Designing an antibody Fv against a DUF2158 domain-containing protein

The site on this DUF2158 domain-containing protein from Burkholderiales posed a mixed chemical problem. Strands bearing hydrophobic side chains lay beside polar loops and charges of both signs, so an antibody had to cover nonpolar surface without leaving polar groups unpaired. All structures and outcomes described here came from modelling and remain unverified predictions.

Target sequence: MKFEKLKPGMTVYSVGRHKMGNTTMSTVAVWPVRIVEVDSEQRRCMASWNCNKPRLFFERDVSGWREKEPMLVSSGLGRRLATREEQKAARAAVGVA

Starting Fv: VH: QVQLVQSGAEVKKPGSSVKVSCKASGGNFNDYVYSWVRQAPGQGLEWMGWINADNGNTNYAQKFQGRVIITADESSNTAYMELNSLKSEDTAVYYCAKRRNGPHNLIDDPGSREKIIWGQGTMVTVSS VL: DIVLTQTPLSLPVSLGDQASISCRSSQSLLDSNGYNYLHWYLQKPGQSPKLLIYKASNRASGVPDRFSGSGSGTDFTLKISRVEAEDLGVYFCSQDEMFNPVTFGAGTKLELK

Co-folded model of the target and the binder:
């Protein structure tokens, strides 16, 4: 996401790969990030990544964050990002279960 | 089958401590947040605290700050709750519970994060 | 901590009645995605709590359609359209806003008159 969109109190999402237990395989994972403070002049912020103690993050870190929580789907033993079509279908279906 | 198995019932004297274990089977131990919740006879649920098994971070309810210690041992897939300075009002059933610490929106398994897996409970009785 | 206030604490009913339970949060539970981190559980005697409604309005798998949840932000309602004997027990709202400690309402006991 663009740095200019950051606001204190905002929740954004980090997406990456996470090791699957004691294997060498990995899966897609999503972690919440709570923005605590924004320094627009130095283009950095204080944020709690995955509920950890707030620490300093830089614009490069922010560029990888997503404003909306990504949807996932099961894929083999792990997870993948849902396609745009799958996300659209899930949002239209509200409470699909 | 994913299960949580807790240690057996305990009878304790006031002023002593109790340490309840919660052994997880199934799944990856580090993918979960392990919570401790108690229920006194005829009362509602009272959340005590949690541990994030991925990073070891803890969060304790204000009421229990300074009296509760929650730990996790990845090597044995076991979470622990220790409650110190026991009083008669600490008589309750103590539950461990786990919730996935990861993706919120699995579209093929909706609500999976909110489906909490509970242990069978451990009765702790505090009497003189 | 986020305080959840349930009303009523006791709800005597006859079988076949409609029941309504309220949960009010001291802080908004609505996130930027439009999700409300408010959930409803039923605990029957001698059992662990079971999920009924997640994210304010979504029925969990296997939950009868006589159960419905509504509300957003700070005010939430659980309704049972026709109470059956298996519905008796204690209903809890719970919030798991990700950056706050998990909290529960005090519970609402649904019981026969």

Numbering is sequential along each chain, with antibody residues marked VH or VL and unmarked residues belonging to the target. In the starting model, CDR-H3 lay along Met71 to Ser74, CDR-H2 reached Asn52, and CDR-L3 covered Pro32 to Arg34. Each candidate was made from the best design so far, the incumbent, and compared with it.

The VL Glu97Tyr variant looked like a much worse binder than the incumbent in the model. The glutamate had formed a salt bridge with Arg34, which a neutral aromatic ring cannot replace, and the candidate could not be placed reliably on the target.

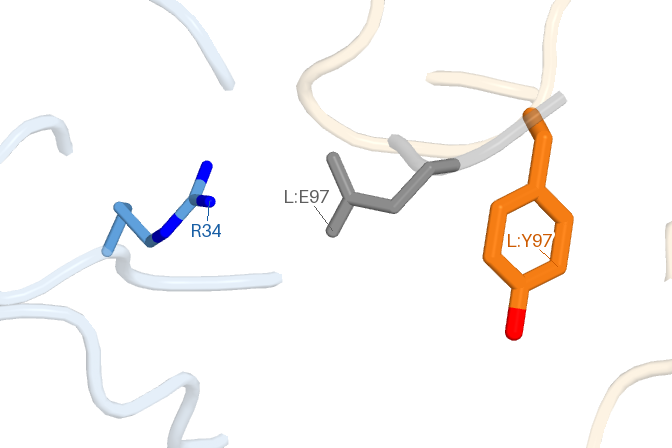
VL Glu97Tyr beside Arg34, with the old side chain gray, the new one orange and target residues blue. These views use one predicted model apiece and draw its polar contacts as dashes; a bond that most other predictions lack is treated as absent in the text.

Together, VH Pro110Ile, VL Arg59Asn and VL Met98Ile were expected to lower affinity. Only the methionine had made a steady contact, against Pro32. A branched isoleucine may have fitted there less well, but the binding mode was uncertain and any of the changes could have been responsible.

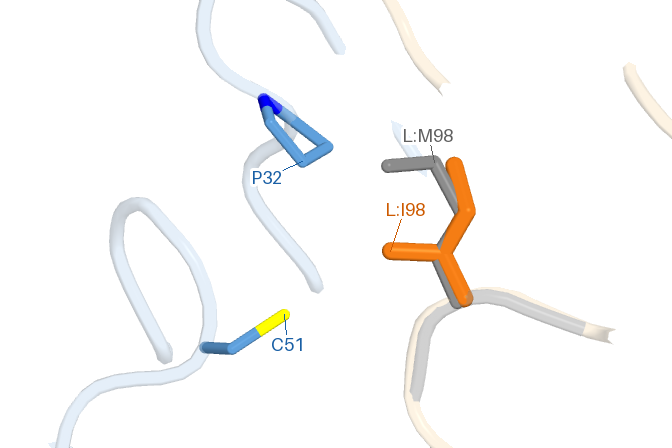
VL Met98Ile with the target's Pro32 and Cys51.

In the VL Asn33Phe variant, predicted recognition was poorer than in the incumbent. The asparagine had hydrogen-bonded to Tyr13 and the Glu69 backbone while resting against Lys68 and Glu69. A phenyl ring cannot make those bonds, which may be why no dependable complex emerged.

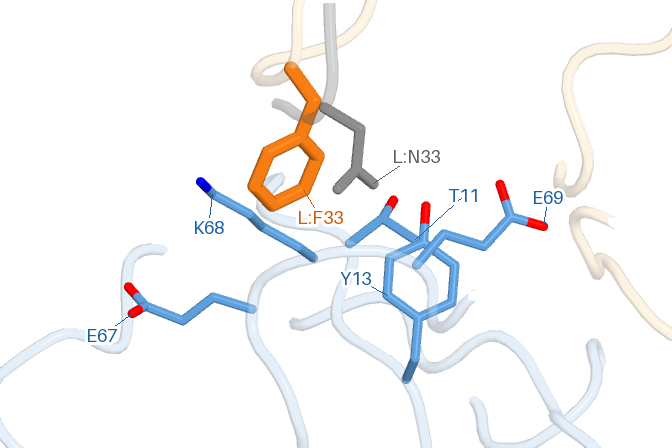
VL Asn33Phe among Thr11, Tyr13, Glu67, Lys68 and Glu69.

On a quick pass, VH Pro103Gly, VH Asn105Gly and VL Phe99Met seemed to hurt predicted binding badly. The proline had touched Leu72 and Arg79, the asparagine had paired backbones with Leu72, and the phenylalanine had covered Pro32, Val33, Arg34, Ser48 and Cys51. The model settled on no clear orientation, plausibly because the glycines loosened CDR-H3 just as CDR-L3 lost its broad ring.

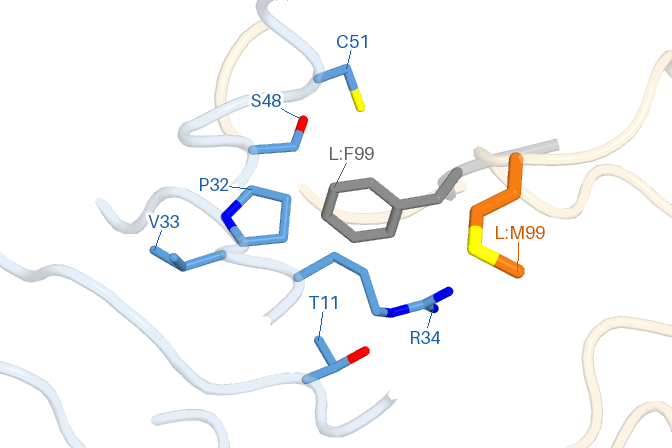
VL Phe99Met, laid onto the earlier design's pose, with Pro32, Val33, Arg34, Ser48 and Cys51.

My read of the prediction for VH Gly102Gln, VH Pro103Val and VH Glu114Ala was a probable loss in affinity. The glycine had grazed Val30, the proline had lain against Leu72 and Arg79, and the glutamate had no stable partner. The new complex was too uncertain to show which change mattered.

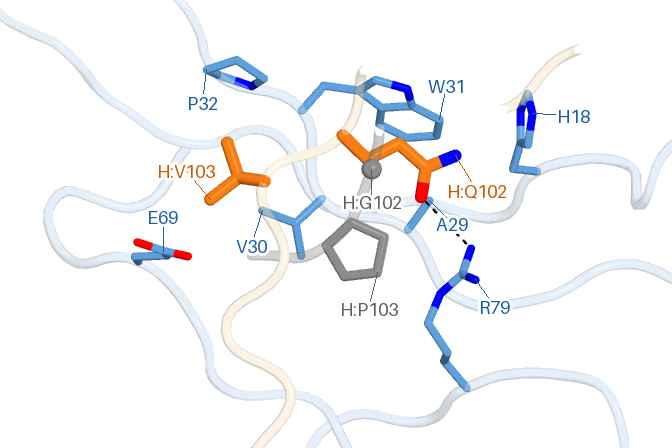
VH Pro103Val and VH Gly102Gln near Val30, Trp31, Pro32, Glu69 and Arg79.

The computed effect of VH Asn55Glu, VH Gly102Gln and VH Pro103Val on binding was strongly positive, and this candidate became the incumbent. VH Gln102 packed on Trp31. VH Val103 left the proline's partners for Tyr13, Val30, Pro32 and Glu69, and made a backbone hydrogen bond with Val30; unlike proline, valine has an amide hydrogen to offer a strand. VH Glu55 packed on Asn52 where the asparagine had hydrogen-bonded.

Elsewhere, VH Asp31 gained a hydrogen bond to His18 and VH Asn52 bonded to Asn52 and the Asn50 backbone, while VL Asn33 released the Glu69 backbone. The same CDR-H3 pair had just fared poorly in different company, so its value apparently depended on context.

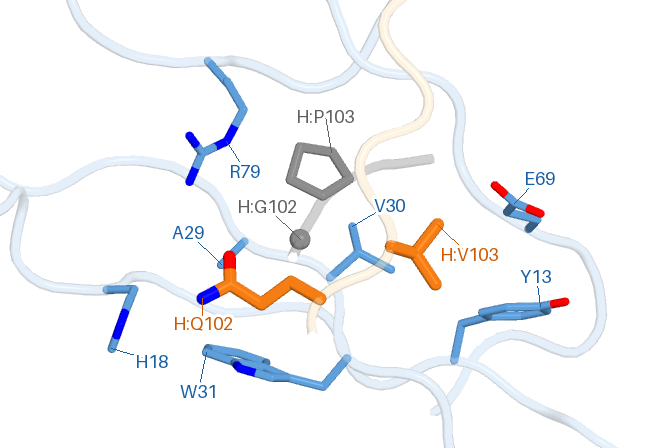
VH Pro103Val and VH Gly102Gln with Tyr13, Val30, Trp31, Glu69 and Arg79.

The candidate with VH Asp31His, VL Tyr35Met and VL Phe99Ile looked, by prediction, like a far worse binder. The histidine kept a hydrogen bond to His18, but the methionine lost the tyrosine's packing on Glu69, and the isoleucine reached only Arg34 and Val36. Losing both aromatic rings seemed the likeliest cause.

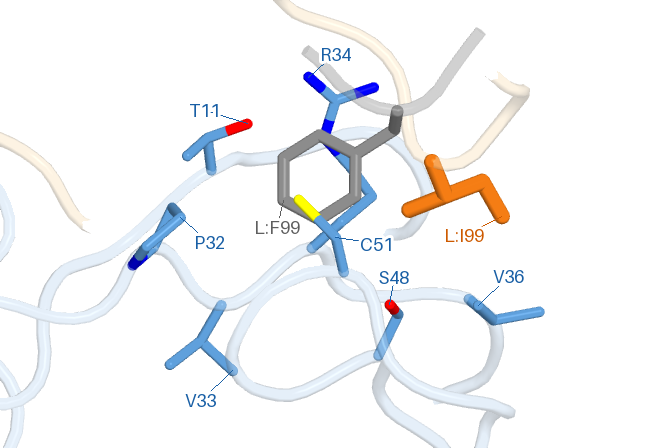
VL Phe99Ile with Pro32, Val33, Arg34, Val36, Ser48 and Cys51.

VH Asn101Phe, VL Asp31Gly and VL Ser32Arg were expected to lower affinity sharply. The phenylalanine gave up the asparagine's hydrogen bond and packing with Asn50, and the glycine lost a glancing contact with Tyr13. The arginine found a salt bridge to Glu67, but VL Lys55 lost its bridge to Glu69 and VL Asn33 its bond to the Thr11 backbone. The new ion pair apparently could not repay those losses.

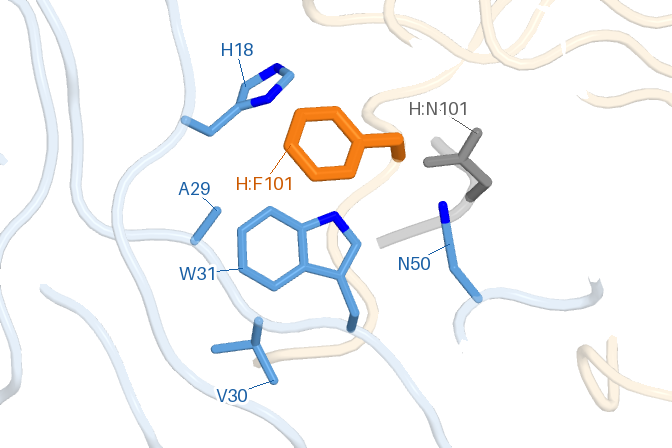
VH Asn101Phe near His18, Val30, Trp31 and Asn50.

With VH Asp54Gly, VH Asn101Arg and VH Leu106Arg, modelled recognition was much poorer, and no trustworthy complex formed. The aspartate had hydrogen-bonded to Asn50 and Asn52, and the asparagine to Asn50. The leucine had sat against Leu72, Val73 and Arg79, a partly greasy, partly positive setting that should suit arginine poorly.

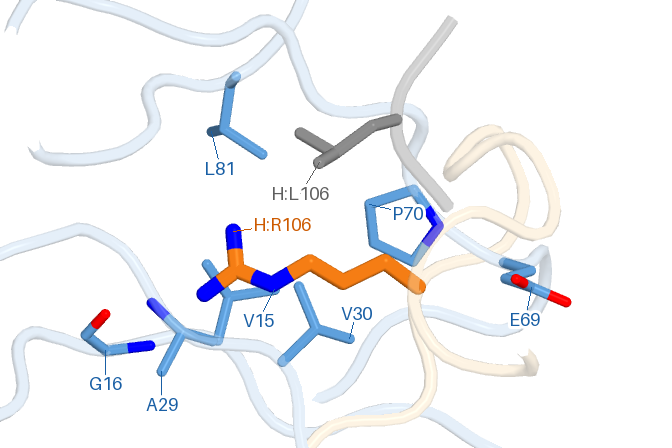
VH Leu106Arg, laid onto the earlier design's pose, near Val30, Glu69, Pro70 and Leu81.

A quick pass on VL Glu97Tyr, now in the new incumbent, again suggested serious harm to predicted binding. The tyrosine found no lasting partner in place of the Arg34 salt bridge, and contacts with Asn50, the Thr11 backbone and Glu69 were lost elsewhere. The same result in both backgrounds argued for an acid here.

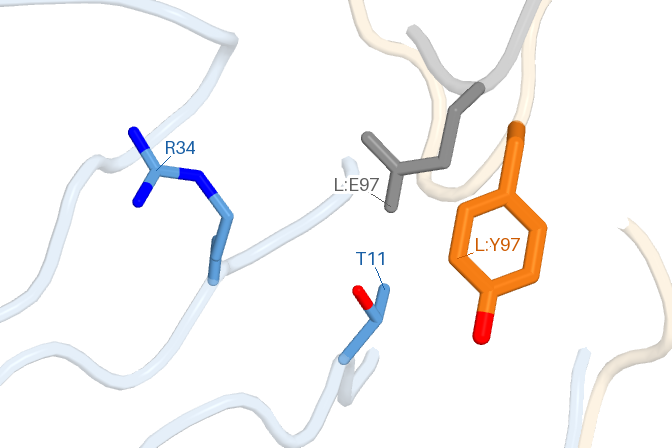
VL Glu97Tyr with the target's Thr11 and Arg34.

I read the model of VL Glu97Asp as a probable gain in affinity, and this candidate took over as incumbent. The aspartate kept the Arg34 salt bridge and added a hydrogen bond to that residue through its own backbone, perhaps because the shorter side chain let the loop sit closer. VL Tyr35 gained a hydrogen bond to Glu69 and VH Asn57 packed on Lys53, although VH Asn101 lost its bond to Asn50.

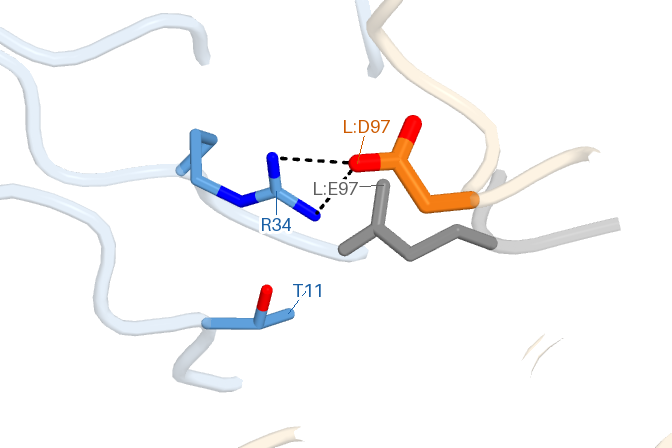
VL Glu97Asp with the target's Thr11 and Arg34.

The predicted effect of VH Asn28Phe, VH Asp31Gln and VH Asn105Pro was negative. The phenylalanine packed on Met20 and Gly21, the glutamine kept the His18 bond, and the proline retained the Leu72 backbone pairing while touching more of the target. VH Val103 slipped off Glu69, but the contacts did not really explain the decline.

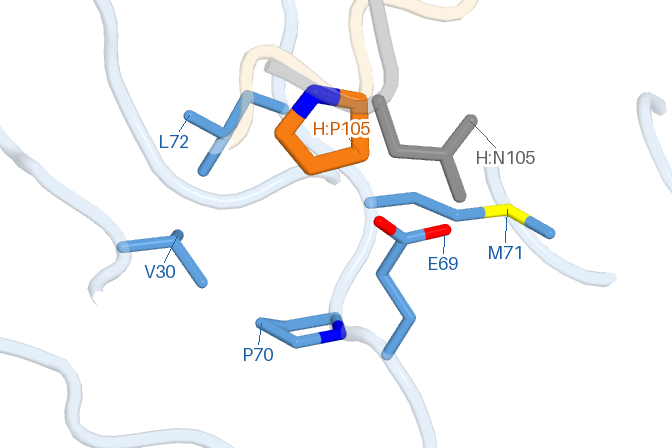
VH Asn105Pro with Val30, Glu69, Pro70, Met71 and Leu72.

The variant with VH Asn28Ser, VH Asp31Glu and VH Ile107Leu looked like a worse binder in the model. The serine lost faint contacts with Lys19 and Gly21, and the glutamate only brushed His18 where aspartate had hydrogen-bonded. The leucine kept the Leu72 backbone bond but exchanged Val73 and Ala90 for Ala82. Even conservative swaps altered reach and shape enough to matter, it seemed.

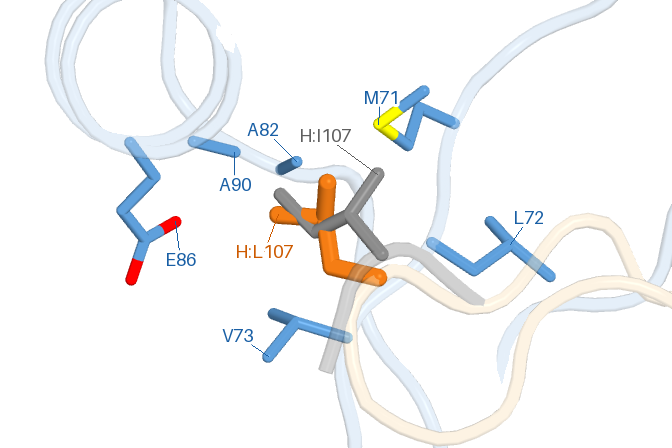
VH Ile107Leu with Met71, Leu72, Val73, Ala82, Glu86 and Ala90.

VH Asn28Gly, VH Asn57Ile and VL Asn100Asp were expected to reduce affinity greatly, and the placement of the Fv became uncertain. VH Asn57 had bonded to the Cys51 backbone and packed on Asn52 and Lys53, whereas the other positions made only marginal contact. A hydrophobe against that polar loop was my main suspect, though it was not tested alone.

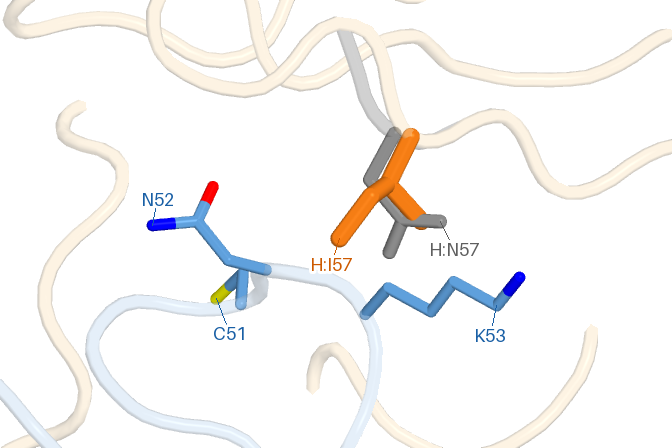
VH Asn57Ile, laid onto the earlier design's pose, with Cys51, Asn52 and Lys53.

With VH Glu55Asn, VH Gln102Gly and VH Val103Pro, which restored the starting VH, predicted recognition was far poorer. The proline still packed broadly but lacked the Val30 backbone bond, the glycine lost Trp31, and the asparagine only skimmed Asn50 and Asn52. Neighbouring CDR-H2 hydrogen bonds to those residues also went, and a new salt bridge from VH Asp31 to Arg79 did not appear to compensate.

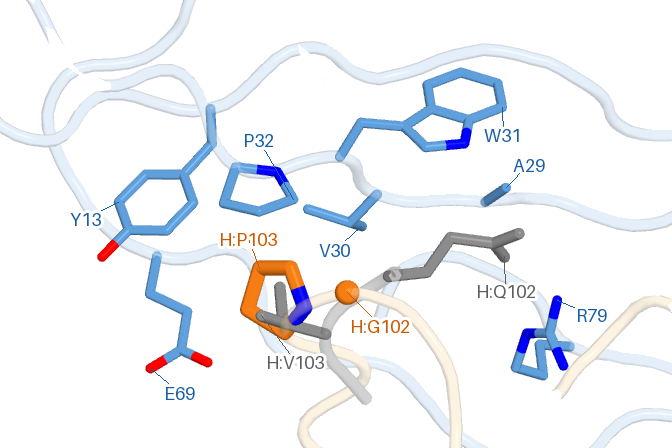
VH Val103Pro and VH Gln102Gly with Tyr13, Val30, Trp31, Pro32 and Glu69.

On a quick pass, VH Glu55Asn alone seemed to hurt predicted binding. The asparagine regained its hydrogen bond to Asn52, but VH Asp54 lost its own, and VH Asn57 bonded to Asn52 while leaving Cys51 and Lys53. Glutamate therefore helped in this background, perhaps by organizing its neighbours. The larger drop with the triple reversal suggested that the CDR-H3 pair contributed too.

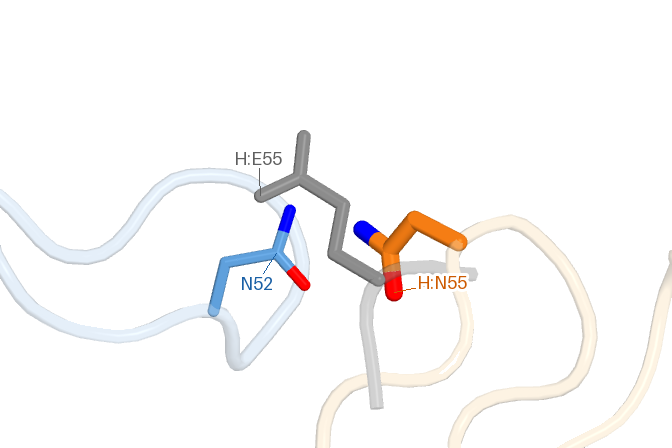
VH Glu55Asn beside the target's Asn52.

My read on VH Asp108Gly, VL Asn100Asp and VL Val102Ile was a probable large loss in computed affinity. The aspartate had packed on Val73 and hydrogen-bonded to both the side chain and backbone of Ser74. Glycine did none of this, and neither new VL residue engaged the target. The Fv shifted, with VL losing bonds to Thr11 and Glu69, perhaps because CDR-H3 had lost an anchor.

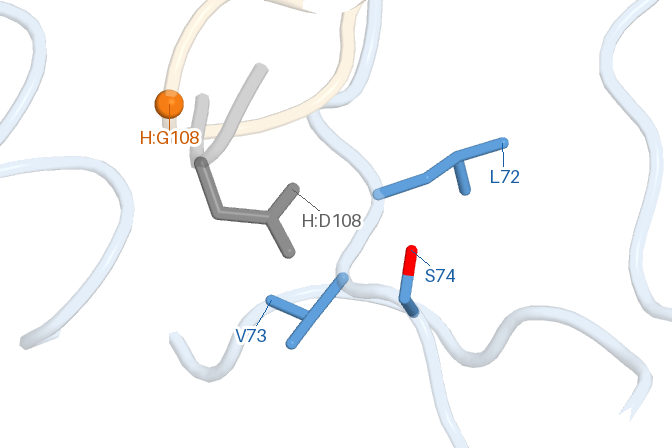
VH Asp108Gly with Leu72, Val73 and Ser74.

The modelled effect of VH Asn52Tyr was strongly negative. The ring packed on Cys51 but gave up hydrogen bonds to Asn52 and the Asn50 backbone. VH Asp54 lost its bonds to the same loop, and VH Arg100 came close to the like-charged Arg79. The bulky side chain had apparently broken up a cooperative polar network.

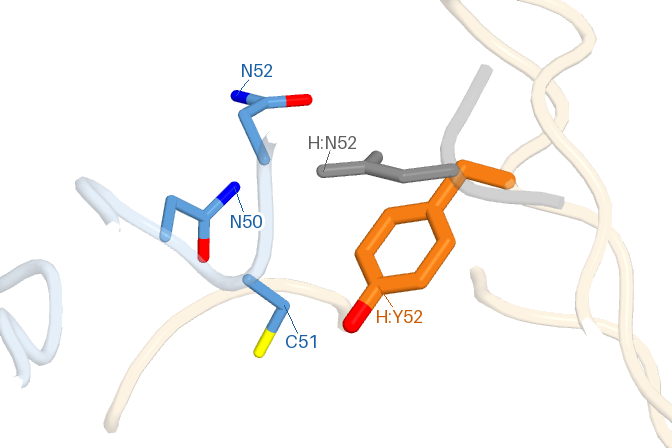
VH Asn52Tyr with the target's Asn50, Cys51 and Asn52.

The best design overall carried VH Asn55Glu, VH Gly102Gln, VH Pro103Val and VL Glu97Asp. It was predicted to bind far better than the starting Fv, with a confidently modelled interface.

Final Fv: VH: QVQLVQSGAEVKKPGSSVKVSCKASGGNFNDYVYSWVRQAPGQGLEWMGWINADEGNTNYAQKFQGRVIITADESSNTAYMELNSLKSEDTAVYYCAKRRNQVHNLIDDPGSREKIIWGQGTMVTVSS VL: DIVLTQTPLSLPVSLGDQASISCRSSQSLLDSNGYNYLHWYLQKPGQSPKLLIYKASNRASGVPDRFSGSGSGTDFTLKISRVEAEDLGVYFCSQDDMFNPVTFGAGTKLELK

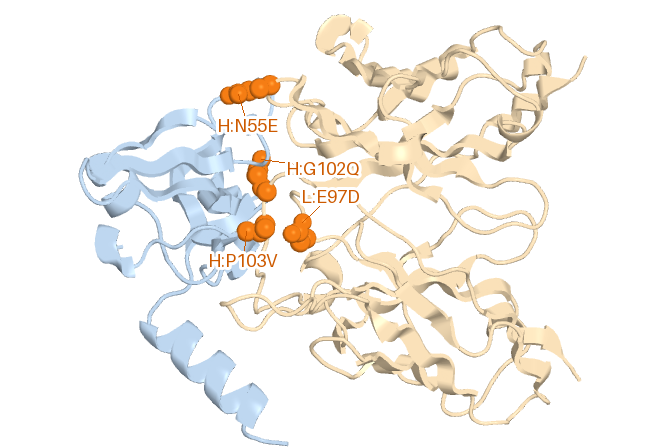
The final complex, with the target pale blue, the Fv pale orange and side chains that differ from the start as orange spheres.

The predictions favored a CDR-H3 that paired with the target's backbone at Val30 and Leu72 and covered the nearby hydrophobic surface with VH Gln102, Val103, Leu106 and Ile107, ending with VH Asp108 on Ser74. Against the Asn50 to Lys53 loop they favored polar side chains, namely VH Asn52, Asp54, Glu55 and Asn57. In VL they favored a short acid at position 97 for Arg34, an aromatic ring at 99 over Pro32 to Arg34, and VL Tyr35 and Lys55 around Glu69.

Single changes argued most clearly against aromatic rings at the polar positions VH 52, VL 33 and VL 97. Combined changes suggested, less firmly, avoiding glycine at contact positions, proline at VH 103, arginine at VH 106 and nonaromatic residues at VL 99. Extra packing or a new salt bridge generally did not pay in these models when established hydrogen bonds were lost with it.